Interviewer: The target is a GntR family DNA-binding transcriptional regulator from Actinomycetes, possibly a single domain of it: MDALVHELRESILDGRLPGGTSLPESEVAGRYEVARPTARAAIERLVSQGLLTRGTHKTARVPVFDAADVADLYLTRAVLESQVMRELARRRRVPPDALAAQEEIRAAGTDWTTAIVEPDVRFHRALVDALGSPRLSRAHGALMAEMRLCMAQVQAFRLLRAAEIADEHDAILAAVAAGDPDRAEAALDHHLDRARHELVGHLS

The starting design is a 78-residue minibinder: SREAERLYEAGRDAWRAGDRDRAIRLYRQDLELRRRAGSPAARAVSAMDVDVDELSDGEEGDNQLARILVTFRASAKL

Here is the predicted structure of the unmutated complex.
Amino acid sequence: MDALVHELRESILDGRLPGGTSLPESEVAGRYEVARPTARAAIERLVSQGLLTRGTHKTARVPVFDAADVADLYLTRAVLESQVMRELARRRRVPPDALAAQEEIRAAGTDWTTAIVEPDVRFHRALVDALGSPRLSRAHGALMAEMRLCMAQVQAFRLLRAAEIADEHDAILAAVAAGDPDRAEAALDHHLDRARHELVGHLS
Amino acid sequence: SREAERLYEAGRDAWRAGDRDRAIRLYRQDLELRRRAGSPAARAVSAMDVDVDELSDGEEGDNQLARILVTFRASAKL
Repeated sequence: MDALVHELRESILDGRLPGGTSLPESEVAGRYEVARPTARAAIERLVSQGLLTRGTHKTARVPVFDAADVADLYLTRAVLESQVMRELARRRRVPPDALAAQEEIRAAGTDWTTAIVEPDVRFHRALVDALGSPRLSRAHGALMAEMRLCMAQVQAFRLLRAAEIADEHDAILAAVAAGDPDRAEAALDHHLDRARHELVGHLS
Repeated sequence: SREAERLYEAGRDAWRAGDRDRAIRLYRQDLELRRRAGSPAARAVSAMDVDVDELSDGEEGDNQLARILVTFRASAKL
């Protein structure tokens, strides 16, 4: 079962199972030569992880993200993350996990690949988690699970440059380190607006 | 300079490895070299309310060092 989940997850994230793809239990069981209960459990795990969607009594499918979905995801992130940036700046709180994620992104250099999606997600999650609000972390975590899949699906790594992302992240961290809430908010807003503009423009 | 960049990288590596004392020493040396050069990064750090030579103990001190590091990095692009 763990091997099946891993294979399906990789196929979803690298686009071998494109957005909108249906994953009926019987077809998964047949294709991967597993029992139906094993296929059902794997699909349920992927639904709980946000990599598949399913309505009541409906076949699971890979989510589809259009330009409106991308814009809505970035709007929601901006509202939530901007207020977090202001509070981290008031506290002058620079989270070590955000620094670690930023170093990974910077080390990628010009080799921006799908591998950069995870440290980018981790950077933003580390900032929000540093506020210390379990409810906010859960809500933001769910949002970022969708954002992770969205970025993989639209091949964000081909539209956004790692060096520009890294520079924008450094500006956010510097504003937080300086204790400047207005600057931290503006730096985050600029970062999310630029990414939104690039991705929405490509999809439109 | 090349020497300042090497010190920065060594300090970053020491910080990542959890060697706080070594990281502080390396960043102090790096900062001094950049101060002598009139670097914008050194001016930005000097404007902060944090002194590398008088960091607090424990978690607060680690955060103060992190603040210096990120300010350094951002200002080095100027």

Where do they meet?

Designer: The binder's fourth helix lies against a target loop carrying R92, R93 and V94, and against helical residues including L99, L173 and A177. Its first helix reaches target E103. Every residue we discuss numbered above 78 is the target's, and the rest are the binder's. All structures and binding effects here are computed, not measured.

Interviewer: What does E59->S do?

Designer: Computed binding goes down. E59, on helix 4, forms a salt bridge with target R93, and with serine the binder has no reliable placement. Losing the negative charge beside that arginine is a likely cause.

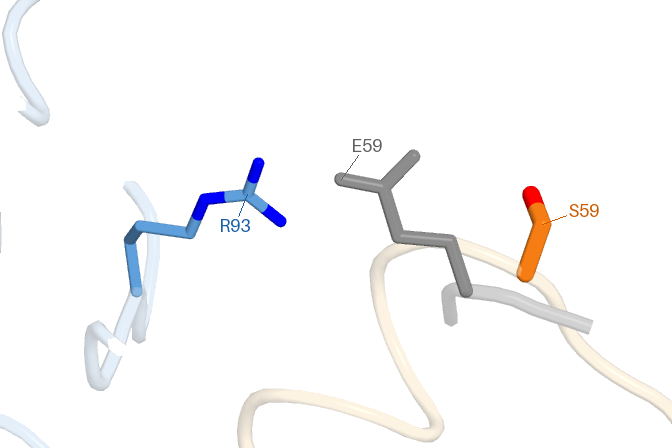
E59->S overlaid on the earlier design's pose, with the old side chain in gray, the new one in orange and target R93 in blue. Throughout, dashed lines are the polar contacts of just the one model drawn; only those that persist from model to model count as bonds in the text.

Interviewer: And W15->F + R67->L?

Designer: That variant comes out behind in the prediction, with an uncertain pose. W15, on helix 1, only grazes target L99, while R67, on helix 4, rests against R92 and A177 and hydrogen-bonds to the A177 backbone. Leucine's side chain cannot make that bond, but either edit could be responsible.

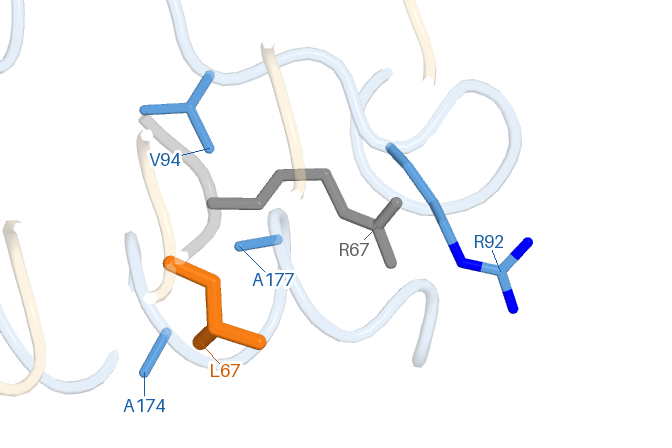
R67->L with target R92, V94, A174 and A177.

Interviewer: What about F72->M?

Designer: It is predicted to be advantageous and becomes the baseline. Neither side chain at this helix 4 position keeps contact with the target. Elsewhere, K77 gains a salt bridge to target D167 and V70 loses contact with L99. Flexible methionine may let the helix settle differently.

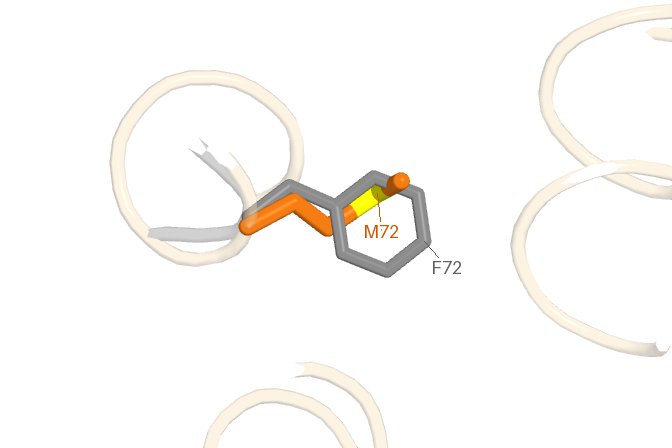
F72->M, with no target residue near enough to draw.

Interviewer: How does E60->F fare?

Designer: Computed binding drops sharply, and no dependable pose emerges. E60, on helix 4, has no lasting target contact, so the contacts don't explain this. Removing an acid near the arginine-bearing loop, or exposing a greasy ring, might be costly.

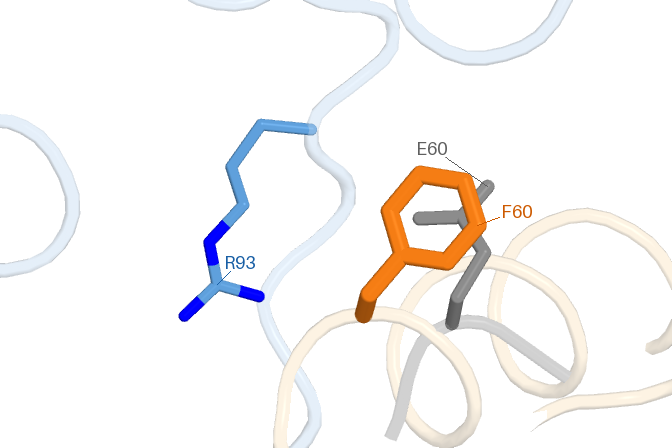
E60->F with target R93.

Interviewer: And L31->R, on helix 2?

Designer: It comes out ahead in the prediction and is carried forward. Neither residue holds a target contact, so the effect seems indirect. On helix 1, Y8 gains hydrogen bonds to target E103 and R106, and W15 meets A100. Meanwhile R12 loses a salt bridge to E103, and N63 and R67 lose their bonds to the backbones of R92 and A177, respectively.

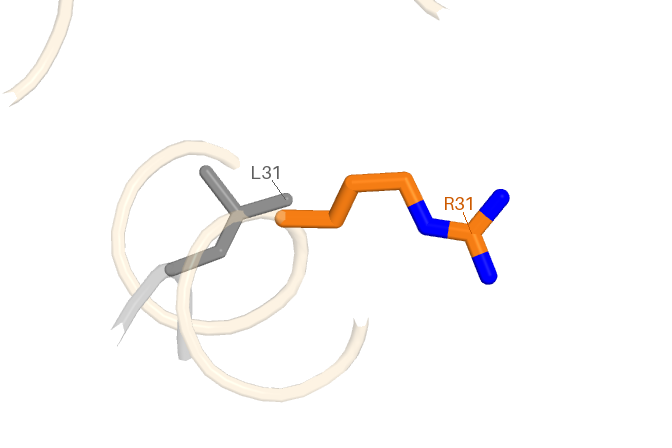
L31->R, with no target residue in drawing range.

Interviewer: What happens with E59->W?

Designer: It is predicted to be severely damaging. The binder can no longer be placed with confidence. Like serine, tryptophan removes the charge that pairs with target R93, and its bulk may add to the cost.

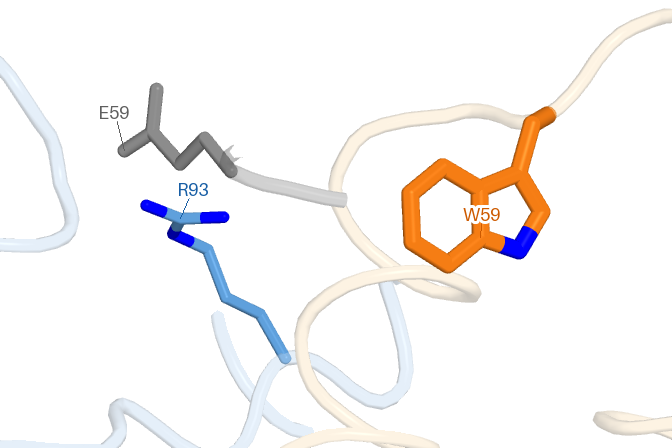
E59->W overlaid on the earlier design's pose, with target R93.

Interviewer: And A66->V?

Designer: The variant falls far behind in the prediction and finds no convincing pose. A66, on helix 4, sits against target V94 and P96. Branched valine probably needs more room than that spot offers, and it also suits helices less well.

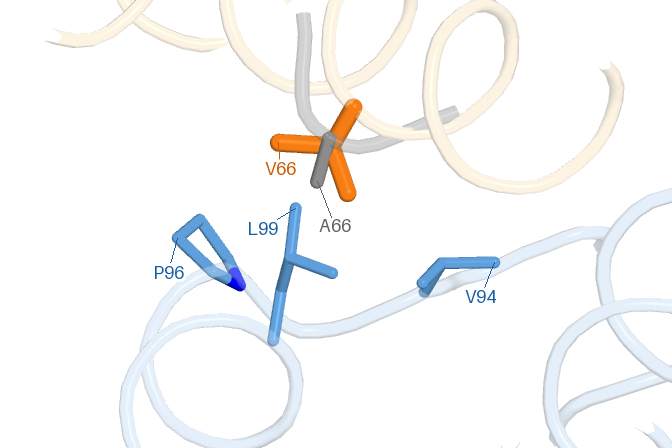
A66->V with target V94, P96 and L99.

Interviewer: What about A23->L + A66->S?

Designer: Computed binding goes up, and both edits join the baseline. S66 keeps alanine's contact with target V94, though not P96, and adds a hydrogen bond to the V94 backbone. N63 regains its bond to the R92 backbone, and V70 returns to L99. A small hydroxyl plausibly suits this loop. Position 23, on helix 2, has no steady contact either way, but its contribution cannot be separated from serine's.

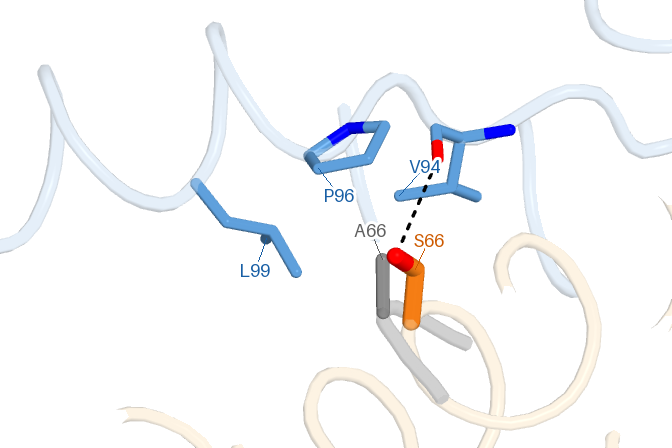
A66->S with target V94, P96 and L99.

Interviewer: How does R67->A do?

Designer: It comes out behind in the prediction. In this baseline R67 leans on target R92 and V94, despite sharing R92's charge. Alanine keeps only V94. The backbone of binder A47 gains a hydrogen bond to R92, but N63 loses both its bonds to the loop backbone. The long arginine may help keep helix and loop aligned.

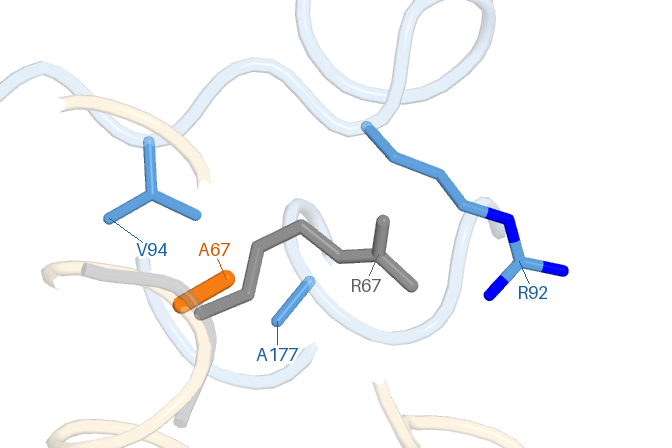
R67->A with target R92, V94 and A177.

Interviewer: And Y8->F + R67->Y + L69->V?

Designer: Computed binding falls steeply, leaving no trustworthy pose. Phenylalanine lacks the hydroxyl that Y8 offers target E103 and R106. Tyrosine puts a rigid ring where R67 meets the loop, and valine shortens the helix 4 side chain touching L99. Any of these could contribute.

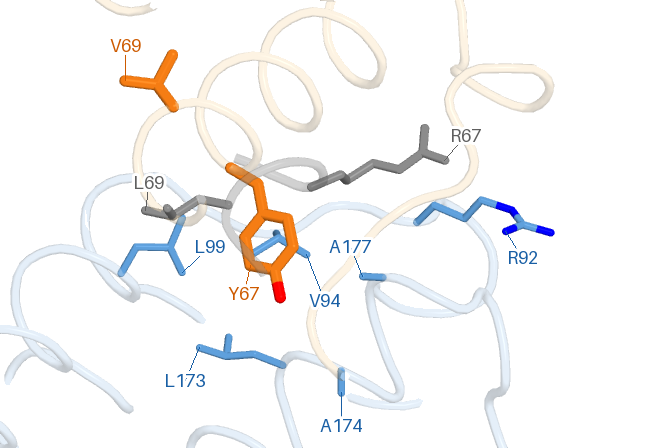
R67->Y + L69->V with target R92, V94, L99, L173, A174 and A177.

Interviewer: What of R12->F + E59->D + R67->M?

Designer: Together they are predicted to be damaging. F12 still touches target E103, D59 gives up an already faint contact with R93, and M67 keeps R92 but loses V94. N63 gains a hydrogen bond to R93, while Y8's bond to R106 becomes a simple contact. W15 also leaves A100, and V70 leaves L99. The thinner packing may explain the result, but no single edit can be blamed.

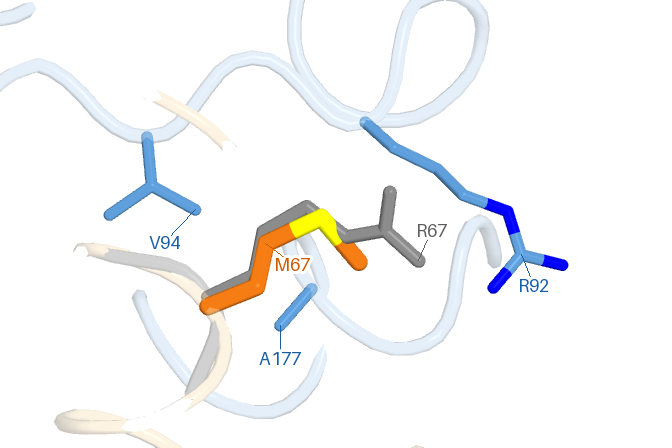
R67->M with target R92, V94 and A177.

Interviewer: And A47->E + E54->Q + D57->E?

Designer: This variant comes out ahead in the prediction and is the new baseline. Position 47, on helix 3, just brushes target R92 before and after, and loop positions 54 and 57 make no persistent contact. An acid near R92 could offer some attraction, but the contacts don't settle the cause.

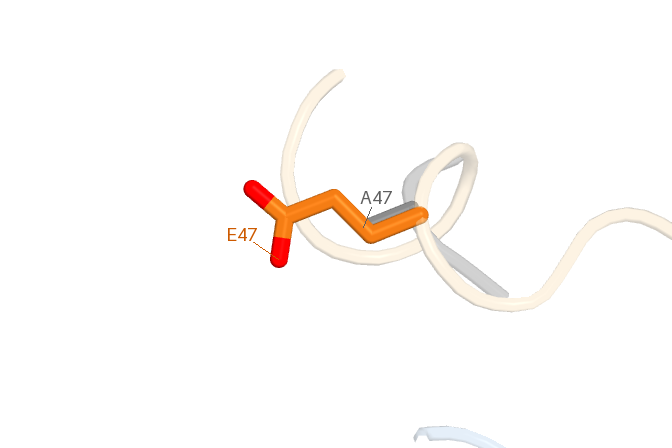
A47->E, with no target residue close enough to show.

Interviewer: What does E59->D do alone?

Designer: It is predicted to be tolerated, with about the same binding, and the baseline keeps E59. Glutamate bridges to target R93 in this baseline, whereas the shorter aspartate hardly reaches it. Given serine and tryptophan, nearby negative charge seems to matter more than a close salt bridge.

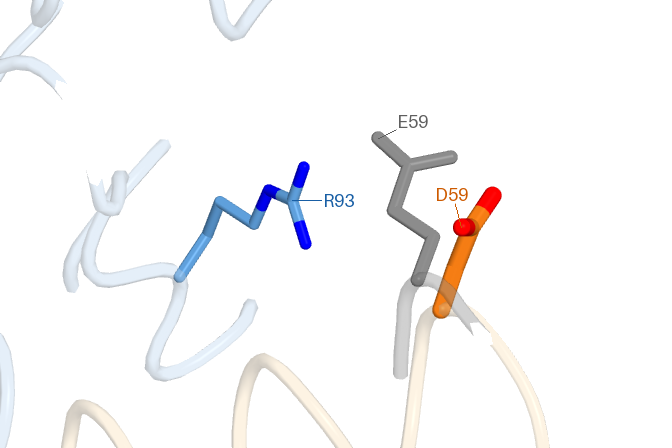
E59->D with target R93.

Interviewer: And R67->K?

Designer: Computed binding goes down a long way. Lysine retains the charge and the contacts with target R92 and V94, yet W15 loses P96, V70 loses A177, and N63 loses its bond to the R92 backbone. Positive charge apparently isn't enough. Arginine's reach and flat tip may support the surrounding fit.

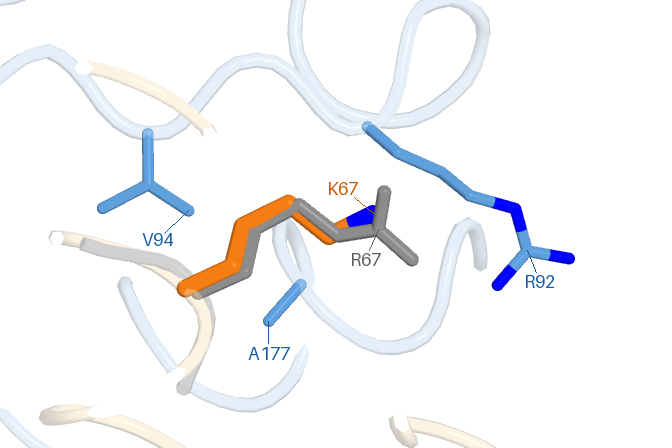
R67->K with target R92, V94 and A177.

Interviewer: How about M48->A?

Designer: The prediction is roughly level, so M48 stays. From helix 3, methionine touches target A174 and A178, while alanine touches A177 and A178. This alanine-rich patch seems to accept either size of nonpolar side chain.

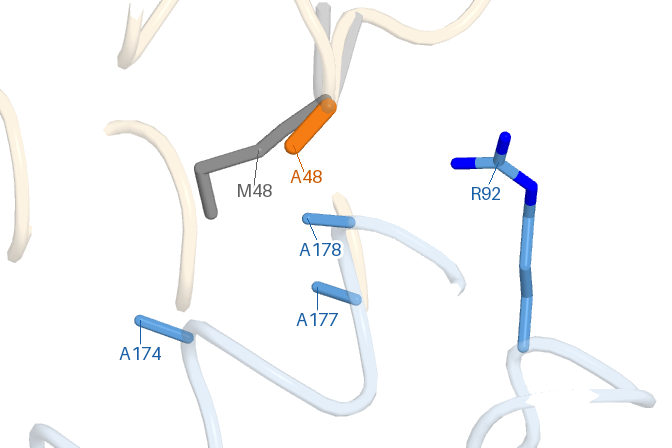
M48->A with target R92, A174, A177 and A178.

Interviewer: And N63->E?

Designer: It is predicted to be highly damaging. N63, on helix 4, rests on target R93 and hydrogen-bonds to the backbones of R92 and V94. Glutamate gains a salt bridge to R93 and touches P96, but both backbone bonds go, as does V70's contact with A177. Asparagine's amide can both donate and accept hydrogen bonds, while a carboxylate only accepts, which probably makes it a poor match for this backbone.

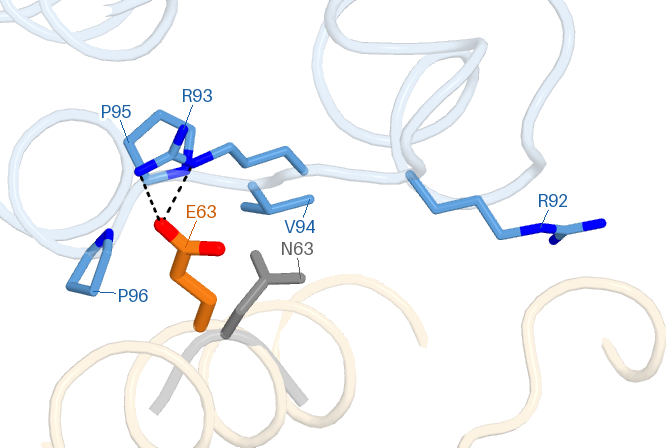
N63->E with target R92, R93, V94, P95 and P96.

Interviewer: Which design is best overall?

Designer: The one carrying A23->L + L31->R + A47->E + E54->Q + D57->E + A66->S + F72->M. It comes out far ahead of the start in the prediction, with a confidently modelled interface. Its sequence is: SREAERLYEAGRDAWRAGDRDRLIRLYRQDRELRRRAGSPAARAVSEMDVDVDQLSEGEEGDNQLSRILVTMRASAKL

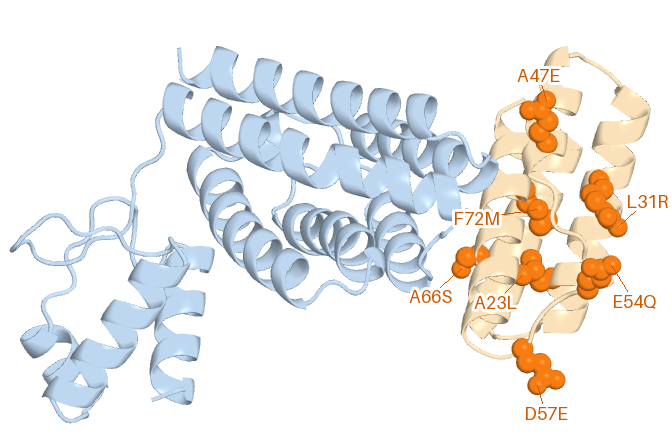
The final complex, with the target in pale blue, the binder in pale orange and side chains that differ from the start as orange spheres.

Interviewer: So what does this target want from a binder?

Designer: The predictions favor a helix fitted closely to the target loop from R92 to V94. That means asparagine at 63 to bond with the backbone, arginine at 67, an acid at 59 and a small residue at 66. Serine serves there, although in the final model it touches V94 without the hydrogen bond.

Next to the loop, nonpolar W15, L69 and V70 cover a patch formed by target P96, L99, A100, L173 and A177, while position 48 accepts methionine or alanine. At the polar edge, Y8 bonds to target E103 and R106, R12 touches E103, R73 pairs with D170, and K77 pairs with D167 and D170. Apart from position 48, those roles rest on modelled contacts rather than isolated edits.

The predictions argue against removing the acid at 59, placing phenylalanine at 60 or valine at 66, replacing R67 even with lysine, or trading N63's backbone bonds for a salt bridge.